The target was a bacterial transcriptional regulator of the Rrf2 family: MKVLNKETDYAVRALISLGMKPDGWVSAKVISGEQAIPYQFLRRILQELIRSGLVESKEGAGGGVRLGKNPAEIGVAEVIEIFQGKVQISECMFRKQLCSNRANCVLRHEIMRIERMVSSEFAKVTIGKLIDDLKAVEAMKG

The starting binder was a nanobody (VHH): QVQLVESGGGLVQVGGSLRLSCVVSGSIDDIYIMGWYRQAPGKRREMVADIYSSGDAIYAGSVKGRFTISRDNAKKTSYLQMNNVKPEDTGVYYCRLVAKKGYWGQGTQVTVSS

In silico complex, binder last:
Amino acid sequence: MKVLNKETDYAVRALISLGMKPDGWVSAKVISGEQAIPYQFLRRILQELIRSGLVESKEGAGGGVRLGKNPAEIGVAEVIEIFQGKVQISECMFRKQLCSNRANCVLRHEIMRIERMVSSEFAKVTIGKLIDDLKAVEAMKG
Amino acid sequence: QVQLVESGGGLVQVGGSLRLSCVVSGSIDDIYIMGWYRQAPGKRREMVADIYSSGDAIYAGSVKGRFTISRDNAKKTSYLQMNNVKPEDTGVYYCRLVAKKGYWGQGTQVTVSS
Repeated sequence: MKVLNKETDYAVRALISLGMKPDGWVSAKVISGEQAIPYQFLRRILQELIRSGLVESKEGAGGGVRLGKNPAEIGVAEVIEIFQGKVQISECMFRKQLCSNRANCVLRHEIMRIERMVSSEFAKVTIGKLIDDLKAVEAMKG
Repeated sequence: QVQLVESGGGLVQVGGSLRLSCVVSGSIDDIYIMGWYRQAPGKRREMVADIYSSGDAIYAGSVKGRFTISRDNAKKTSYLQMNNVKPEDTGVYYCRLVAKKGYWGQGTQVTVSS
């Protein structure tokens, strides 16, 4: 079971990379290299982040991308929502099928409750917090 | 098609109040975030406030204590109550929402006059 799909994982990594560089425009090539994200895939991810307002872009020489929102205000739950919609714990048919019997209804209700709890926890995990944690780890090294 | 229609913008005197509304229409379910951003002439677009489906809200530091965001999930509507407005609050205010994708309104002008 994987809660985060590949797009969400790469999007979070791209946002961290941008947040570590708060002053200036960053090329997609730099992000691709630093985060080991395939360049063409990163380009598509950045387009959606720009459309959603989490990233800004600037064309031309000296251009690139940068954060469009304070990293302390970007929860991982928002990134999950953008790239995969609601958090899904089960790939089984409980989510989109009408309950055909009473046992499926009660289980579906509990799965949905748990999914809401997971989403709430991801809302508390911000890009800013992840950056701060990364900086703390690096400071311990020396 | 999803449409975001802002209303309530206009001219307001320094220290006054204004209420913005954003009504979402179209085939969209489970709106996770409804929010407001603004852009002043010559400046970056900035987040003003976001409100989650839970009712929890986040504010930019520059508006905290003066602005209040709220939402009516049944009506798919968000509200931005702007109190004690300042000249620096002048700009185009954009409604934003997040559900499987991010969506933006066309913006409404707010002008704070002395």

The site centred on a target helix bearing the acidic Glu78 and Glu81, flanked by Arg51, Ser52, Lys69 and Lys86. The nanobody met it with both CDR loops and framework, the latter including a salt bridge from binder Arg44 to target Glu56. Numbering runs sequentially along each chain, without an antibody scheme. All structures and outcomes here were computed, and none was confirmed by experiment. Each round altered the best design so far, called the parent.

Round 1 tried Y32N in CDR1, where the tyrosine lay against target Ala77, Glu78 and Glu81. Computed binding stayed about level, and the parent was retained. Asn32 hydrogen-bonded to target Glu81 and Ser119 as the nanobody shifted position, so new polar contacts may simply have offset the lost ring.

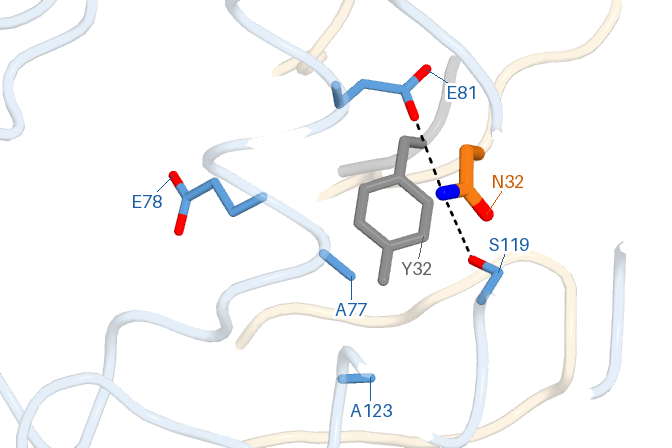
Y32N near target Ala77, Glu78, Glu81 and Ser119, with the old side chain gray, the new one orange and target residues blue. Dashes in these pictures mark polar contacts in a single prediction; the text goes by what most predictions agree on, which may be fewer bonds.

Round 2 combined Y32F/R96G/V98T. Besides Tyr32, this involved two CDR3 residues: Arg96, which formed a salt bridge with target Glu78 and a hydrogen bond to the Ser52 backbone, and Val98, which rested on Glu81. The variant was predicted to bind far worse and had no reliable placement. Losing the arginine's links was a plausible cause, though the changes were confounded.

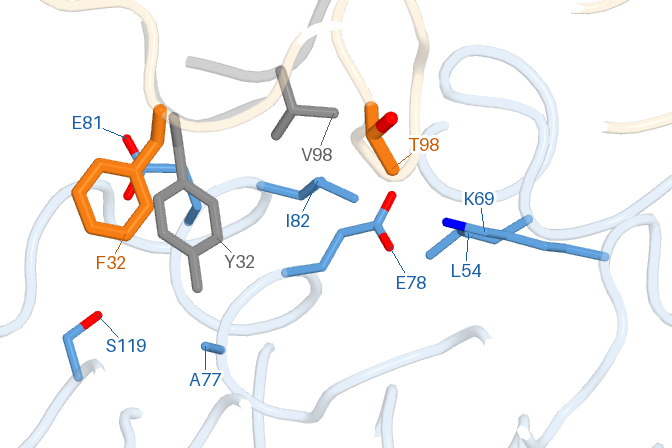
Y32F and V98T, overlaid on the parent's pose near target Ala77, Glu78 and Glu81.

Round 3 took Y32F alone, removing just the hydroxyl from the ring beside target Ala77, Glu78 and Glu81. The modelled interface improved, and this became the parent. Phe32 stayed against Ala77 and Glu81, while binder Tyr52 reached target Ala123 and binder Asp56 bonded to Ser120. The plainer ring perhaps allowed better seating. Evidently Y32F was not enough to explain round 2.

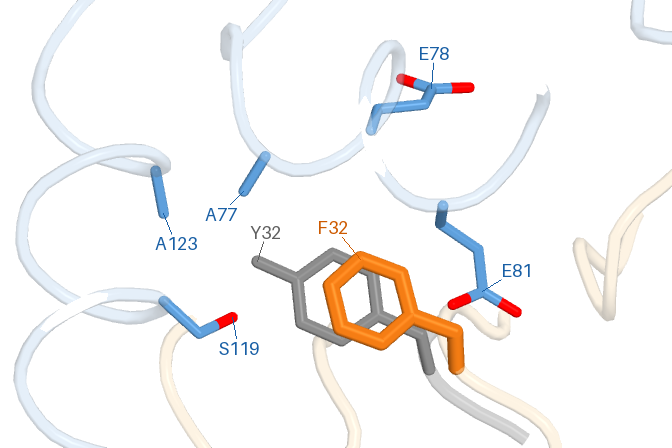
Y32F among target Ala77, Glu78 and Glu81.

In round 4, D30I/D56N/R96D replaced three charged binder residues. Asp30 had paired with target Lys86, Asp56 had bonded to Ser120, and Arg96 had held Glu78 and Ser52. Computed binding fell steeply, with no dependable pose. Aspartate at 96 would face the like charge of Glu78, although the loss of the Lys86 salt bridge could also have mattered.

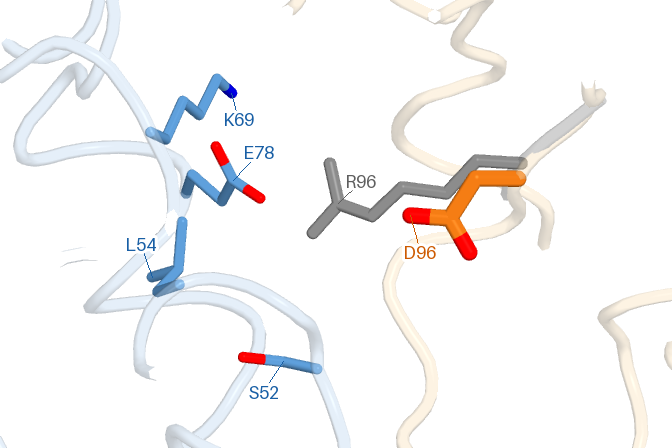
R96D, overlaid on the parent's pose near target Ser52, Lys69 and Glu78.

Round 5 made K100G/K101G in CDR3. Lys100 had bonded to target Glu81 through its backbone, and Lys101 had no lasting partner. The pair was predicted to be advantageous and was carried forward. Gly100 preserved the backbone bond, binder Gly102 and Trp104 bonded to target Arg51, and Val98 regained its contact with Glu81. Shedding long, positive side chains near Arg51 probably let the loop settle, but neither change was tested singly here.

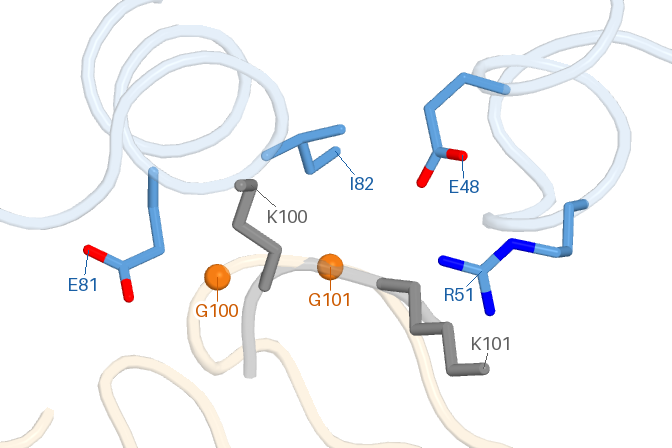
K100G/K101G near target Glu48, Arg51, Glu81 and Ile82.

Round 6 introduced I58R in CDR2, where the isoleucine had no consistent contact with the target. By the model, the variant was more likely to bind, and it became the parent. Arg58 hydrogen-bonded to the backbone of target Ala123. Its long side chain apparently supplied both reach and a hydrogen-bond donor, which isoleucine lacked.

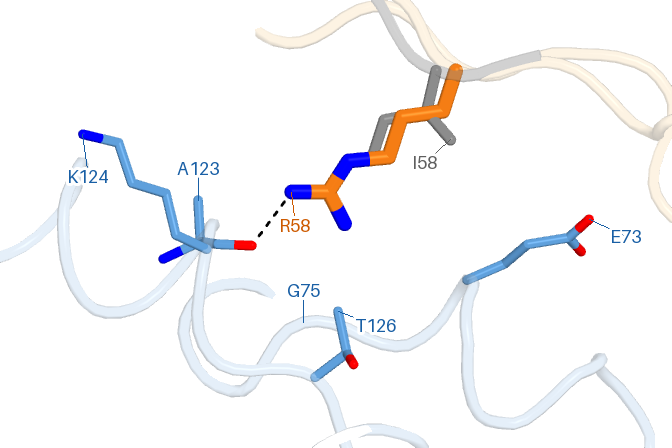
I58R near target Glu73, Ala123 and Lys124.

Round 7 tested F32H/Y59Q/G100S. Binder Phe32 had covered target Ala77 and Glu81, Tyr59 had grazed Glu73, and the Gly100 backbone had bonded to Glu81. The modelled interface deteriorated sharply, leaving no trustworthy pose. Polarity at 32 was an incomplete explanation, since asparagine had been tolerated there, and no one change could be blamed.

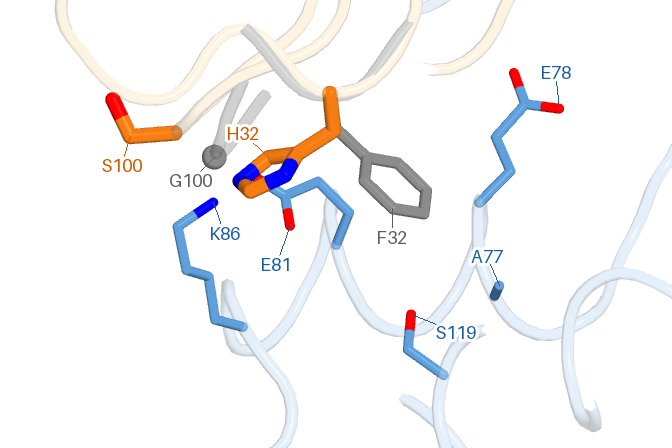
F32H and G100S, overlaid on the parent's pose near target Ala77, Glu81 and Lys86.

Round 8 paired I33T/D56Y. Ile33 in CDR1 had leaned on target Glu78, while Asp56 in CDR2 had by then lost its steady contact. The pair was predicted to be highly damaging, and the nanobody could not be placed with confidence. Threonine offered less nonpolar surface to Glu78, but the tyrosine's part was unknown.

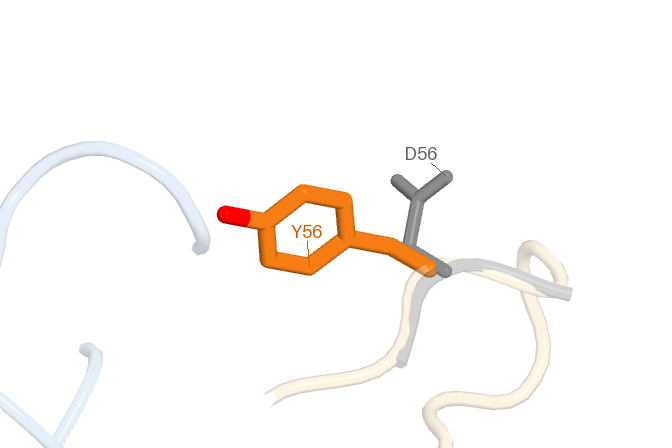
D56Y, overlaid on the parent's pose, with no target residue near enough to draw.

Round 9 made G100I, at the glycine whose backbone bonded to target Glu81. Computed binding went far down, and no convincing pose emerged. A side chain branched close to the backbone may have hindered the loop shape needed for that bond. Size alone seemed unlikely to be the cause, as lysine had made the same bond.

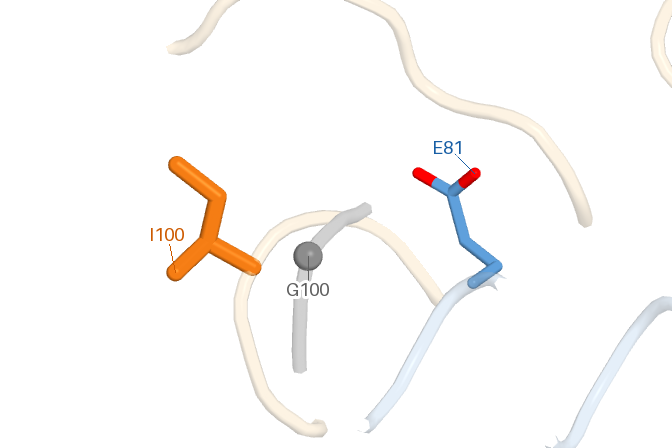
G100I, overlaid on the parent's pose beside target Glu81.

Round 10 isolated I33T, again replacing the isoleucine that lay on target Glu78. This variant was much less likely to bind, by the model, and its placement was uncertain. In this parent, then, trading the nonpolar contact for a smaller, polar group was sufficient to give a loss like that of round 8.

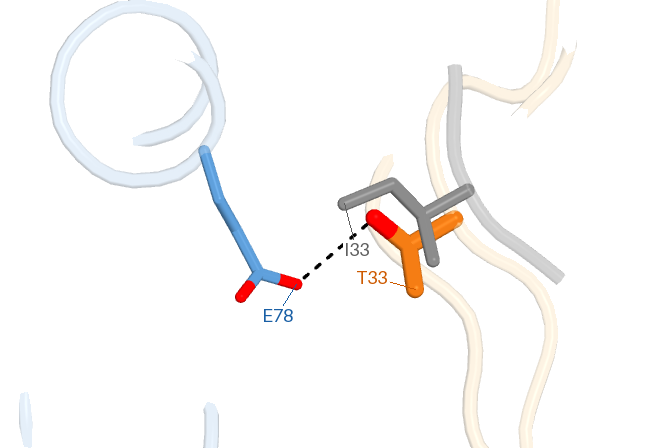
I33T beside target Glu78.

Round 11 tried I33T/D56Y/A57T. Of the old binder residues, only Ile33 had a steady partner, target Glu78. The combination was predicted to bind better and became the parent. Thr33 hydrogen-bonded to target Glu81 through both backbone and side chain, and Tyr56 lay against Ala123 and Lys124. Binder Phe32 moved from Ala77 toward Gly85, framework Tyr37 engaged target Lys69, and Gly100 gave up its bond to Glu81.

Only A57T separated this design from round 8, yet Thr57 made no steady contact, so its own contacts did not explain the reversal. It may have shaped CDR2 in a way that let the other changes fit. The lesson was that a change's predicted effect could depend on its company.

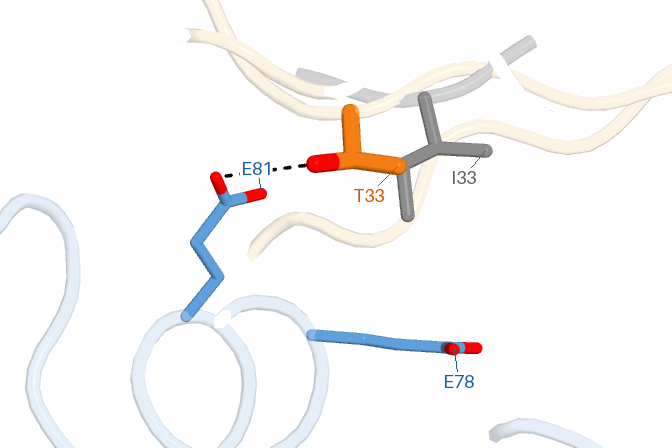
I33T beside target Glu78 and Glu81.

Round 12 made R96K, at the arginine linking target Glu78 and the Ser52 backbone. The change was predicted to be tolerated, with no clear gain, and arginine stayed. Lys96 reproduced both links, suggesting that a long, positive side chain mattered more than arginine's particular head group.

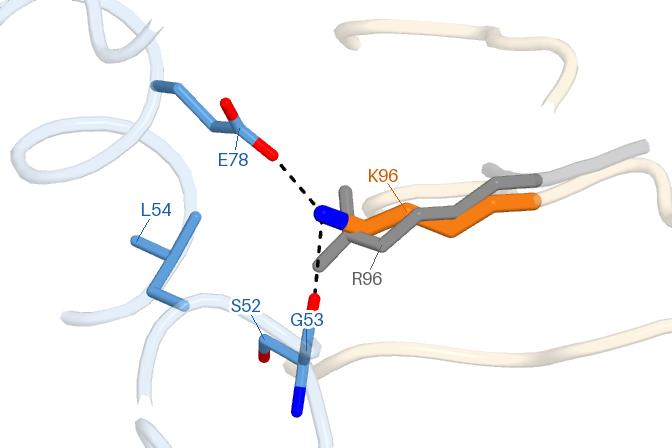
R96K near target Ser52 and Glu78.

Round 13 restored two starting residues with F32Y/G101K. Phe32 had been resting on target Glu81, Gly85 and Lys86, and Gly101 had formed a backbone-to-backbone hydrogen bond with Ser52. Computed binding dropped heavily. Tyr32 kept the ring's contacts, whereas Lys101 lost the Ser52 bond and pressed against target Arg51, positive beside positive. That made the lysine the likelier cause, although the added hydroxyl could have contributed.

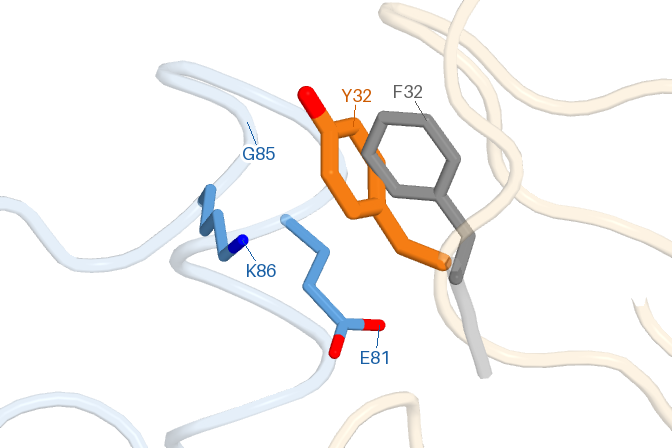
F32Y against target Glu81, Gly85 and Lys86.

In round 14 the changes were F32L/S53N/R58H. Binder Phe32 had covered target Glu81, Gly85 and Lys86, Ser53 had hydrogen-bonded to Glu81 and Ser119, and Arg58 had touched Glu73 while bonding to the Ala123 backbone. The variant was predicted to bind much worse, with no credible pose. Each replacement altered the shape or reach of a contacting residue, so the cause remained open.

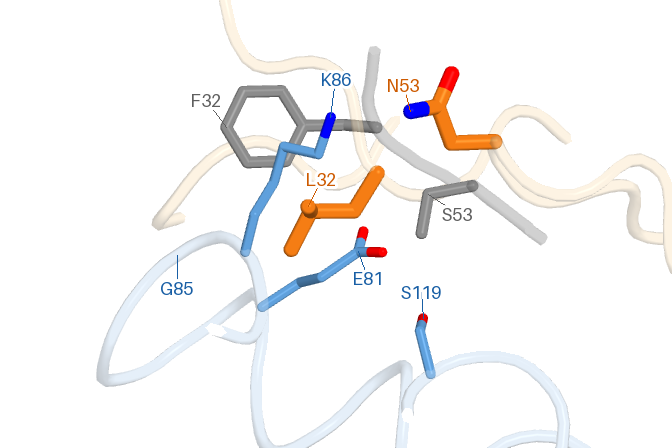
F32L and S53N, overlaid on the parent's pose near target Glu81, Gly85, Lys86 and Ser119.

Round 15 altered CDR3 with V98G/G101K/G102A. Val98 had sat on target Glu81, Gly101 had bonded to Ser52, and Gly102 had only brushed Arg51. The modelled interface deteriorated greatly. Gly98 hardly reached Glu81, Lys101 again lay against Arg51, and binder Thr33 lost its bonds to Glu81. The lysine was shared with round 13, which strengthened the suspicion against it without isolating it.

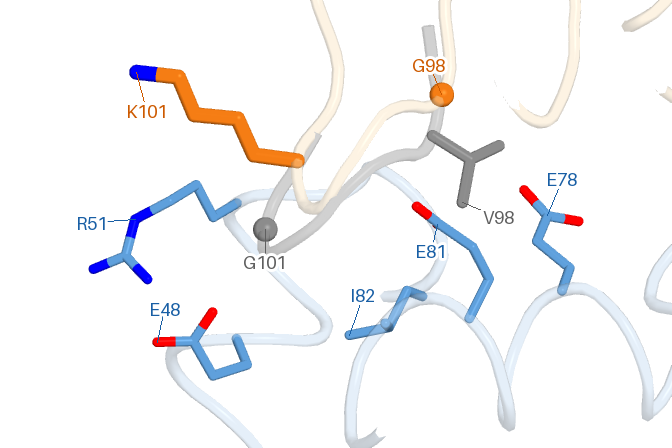
G101K and V98G near target Arg51, Glu78 and Glu81.

Round 16 tested R96T by itself, replacing the partner of target Glu78 and Ser52. It was predicted to be severely damaging, and no reliable pose was found. Short, neutral threonine could not form the salt bridge and presumably could not span the two partners. This agreed with the tolerated lysine and with the losses in variants carrying glycine or aspartate here.

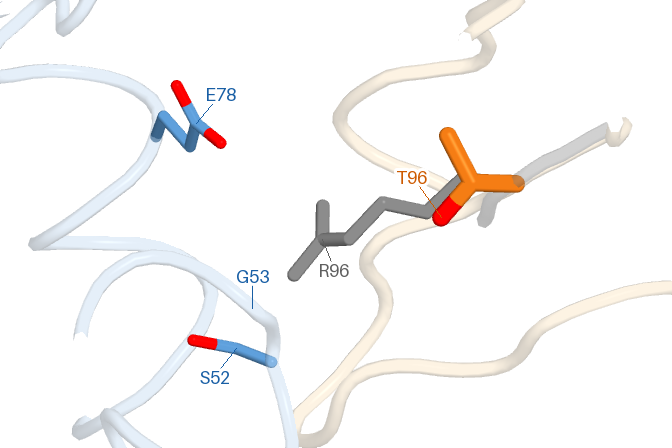
R96T, overlaid on the parent's pose near target Ser52 and Glu78.

Round 17 made G100F, where the glycine now only skimmed target Glu81 and Ile82. Computed binding was essentially unchanged, so glycine remained. Phe100 found room against target Gln84 and Gly85. The contrast with isoleucine in round 9 might have reflected side-chain branching or the different parent, which no longer used the backbone bond at 100.

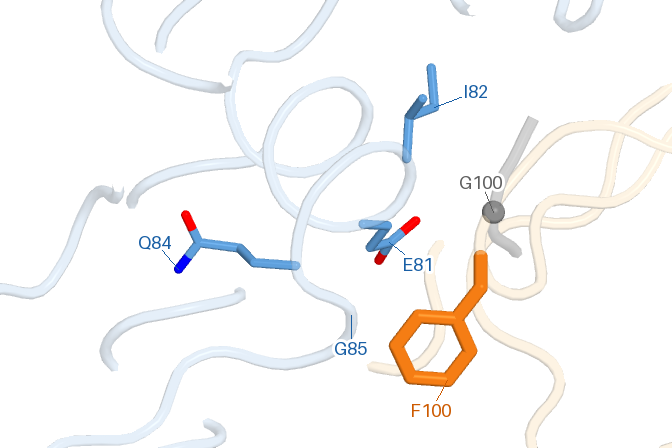
G100F near target Glu81, Ile82, Gln84 and Gly85.

Round 18 tried S54I in CDR2, where the serine lay against target Ser119 and Ser120. The variant was about as likely to bind as the parent, by the model, and was not adopted. Ile54 touched the same serines, while binder Tyr52 lost contact with target Gly75. The extra nonpolar bulk seemed to find nothing new to cover.

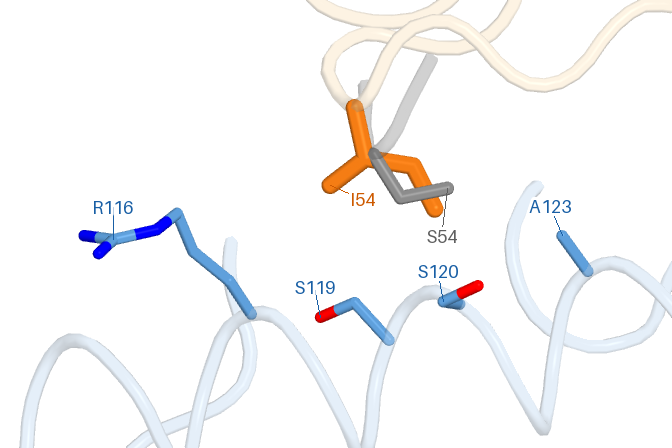
S54I near target Arg116, Ser119, Ser120 and Ala123.

The best design overall came from round 11 and carried Y32F/I33T/D56Y/A57T/I58R/K100G/K101G. It had a confidently modelled interface and was predicted to bind far better than the start.

Its sequence was: QVQLVESGGGLVQVGGSLRLSCVVSGSIDDIFTMGWYRQAPGKRREMVADIYSSGYTRYAGSVKGRFTISRDNAKKTSYLQMNNVKPEDTGVYYCRLVAGGGYWGQGTQVTVSS

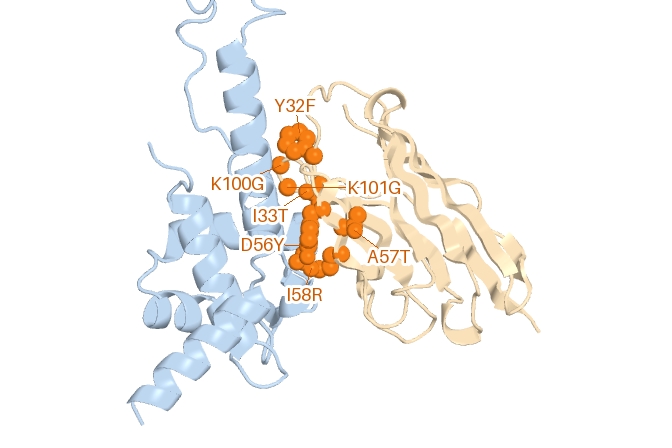
The final complex, with the target pale blue, the binder pale orange and side chains that differ from the start as orange spheres.

Taken together, the predictions favored a long, positive side chain at binder position 96, arginine or lysine, to join target Glu78 and the Ser52 backbone. Around target Glu81 they favored phenylalanine at 32, with valine retained at 98 and small hydrogen-bonding residues at 33 and 53. Threonine at 33 was favored only together with Tyr56 and Thr57. Near target Ala123, the preferred design offered aromatic rings at 52 and 56 and an arginine at 58 to reach the backbone. Beside target Arg51 and Ser52, it used glycine at 101. Binder Tyr37, Arg44, Met47, Asp50 and Trp104 also carried the modelled interface, but were never varied.

The predictions argued against short or acidic residues at 96, against I33T without its companions and, less directly, against lysine at 101 next to target Arg51. Isoleucine at 100 was disfavored while that backbone bonded to Glu81. In the final design, extra nonpolar bulk at 54 or 100 was tolerated but brought no predicted gain.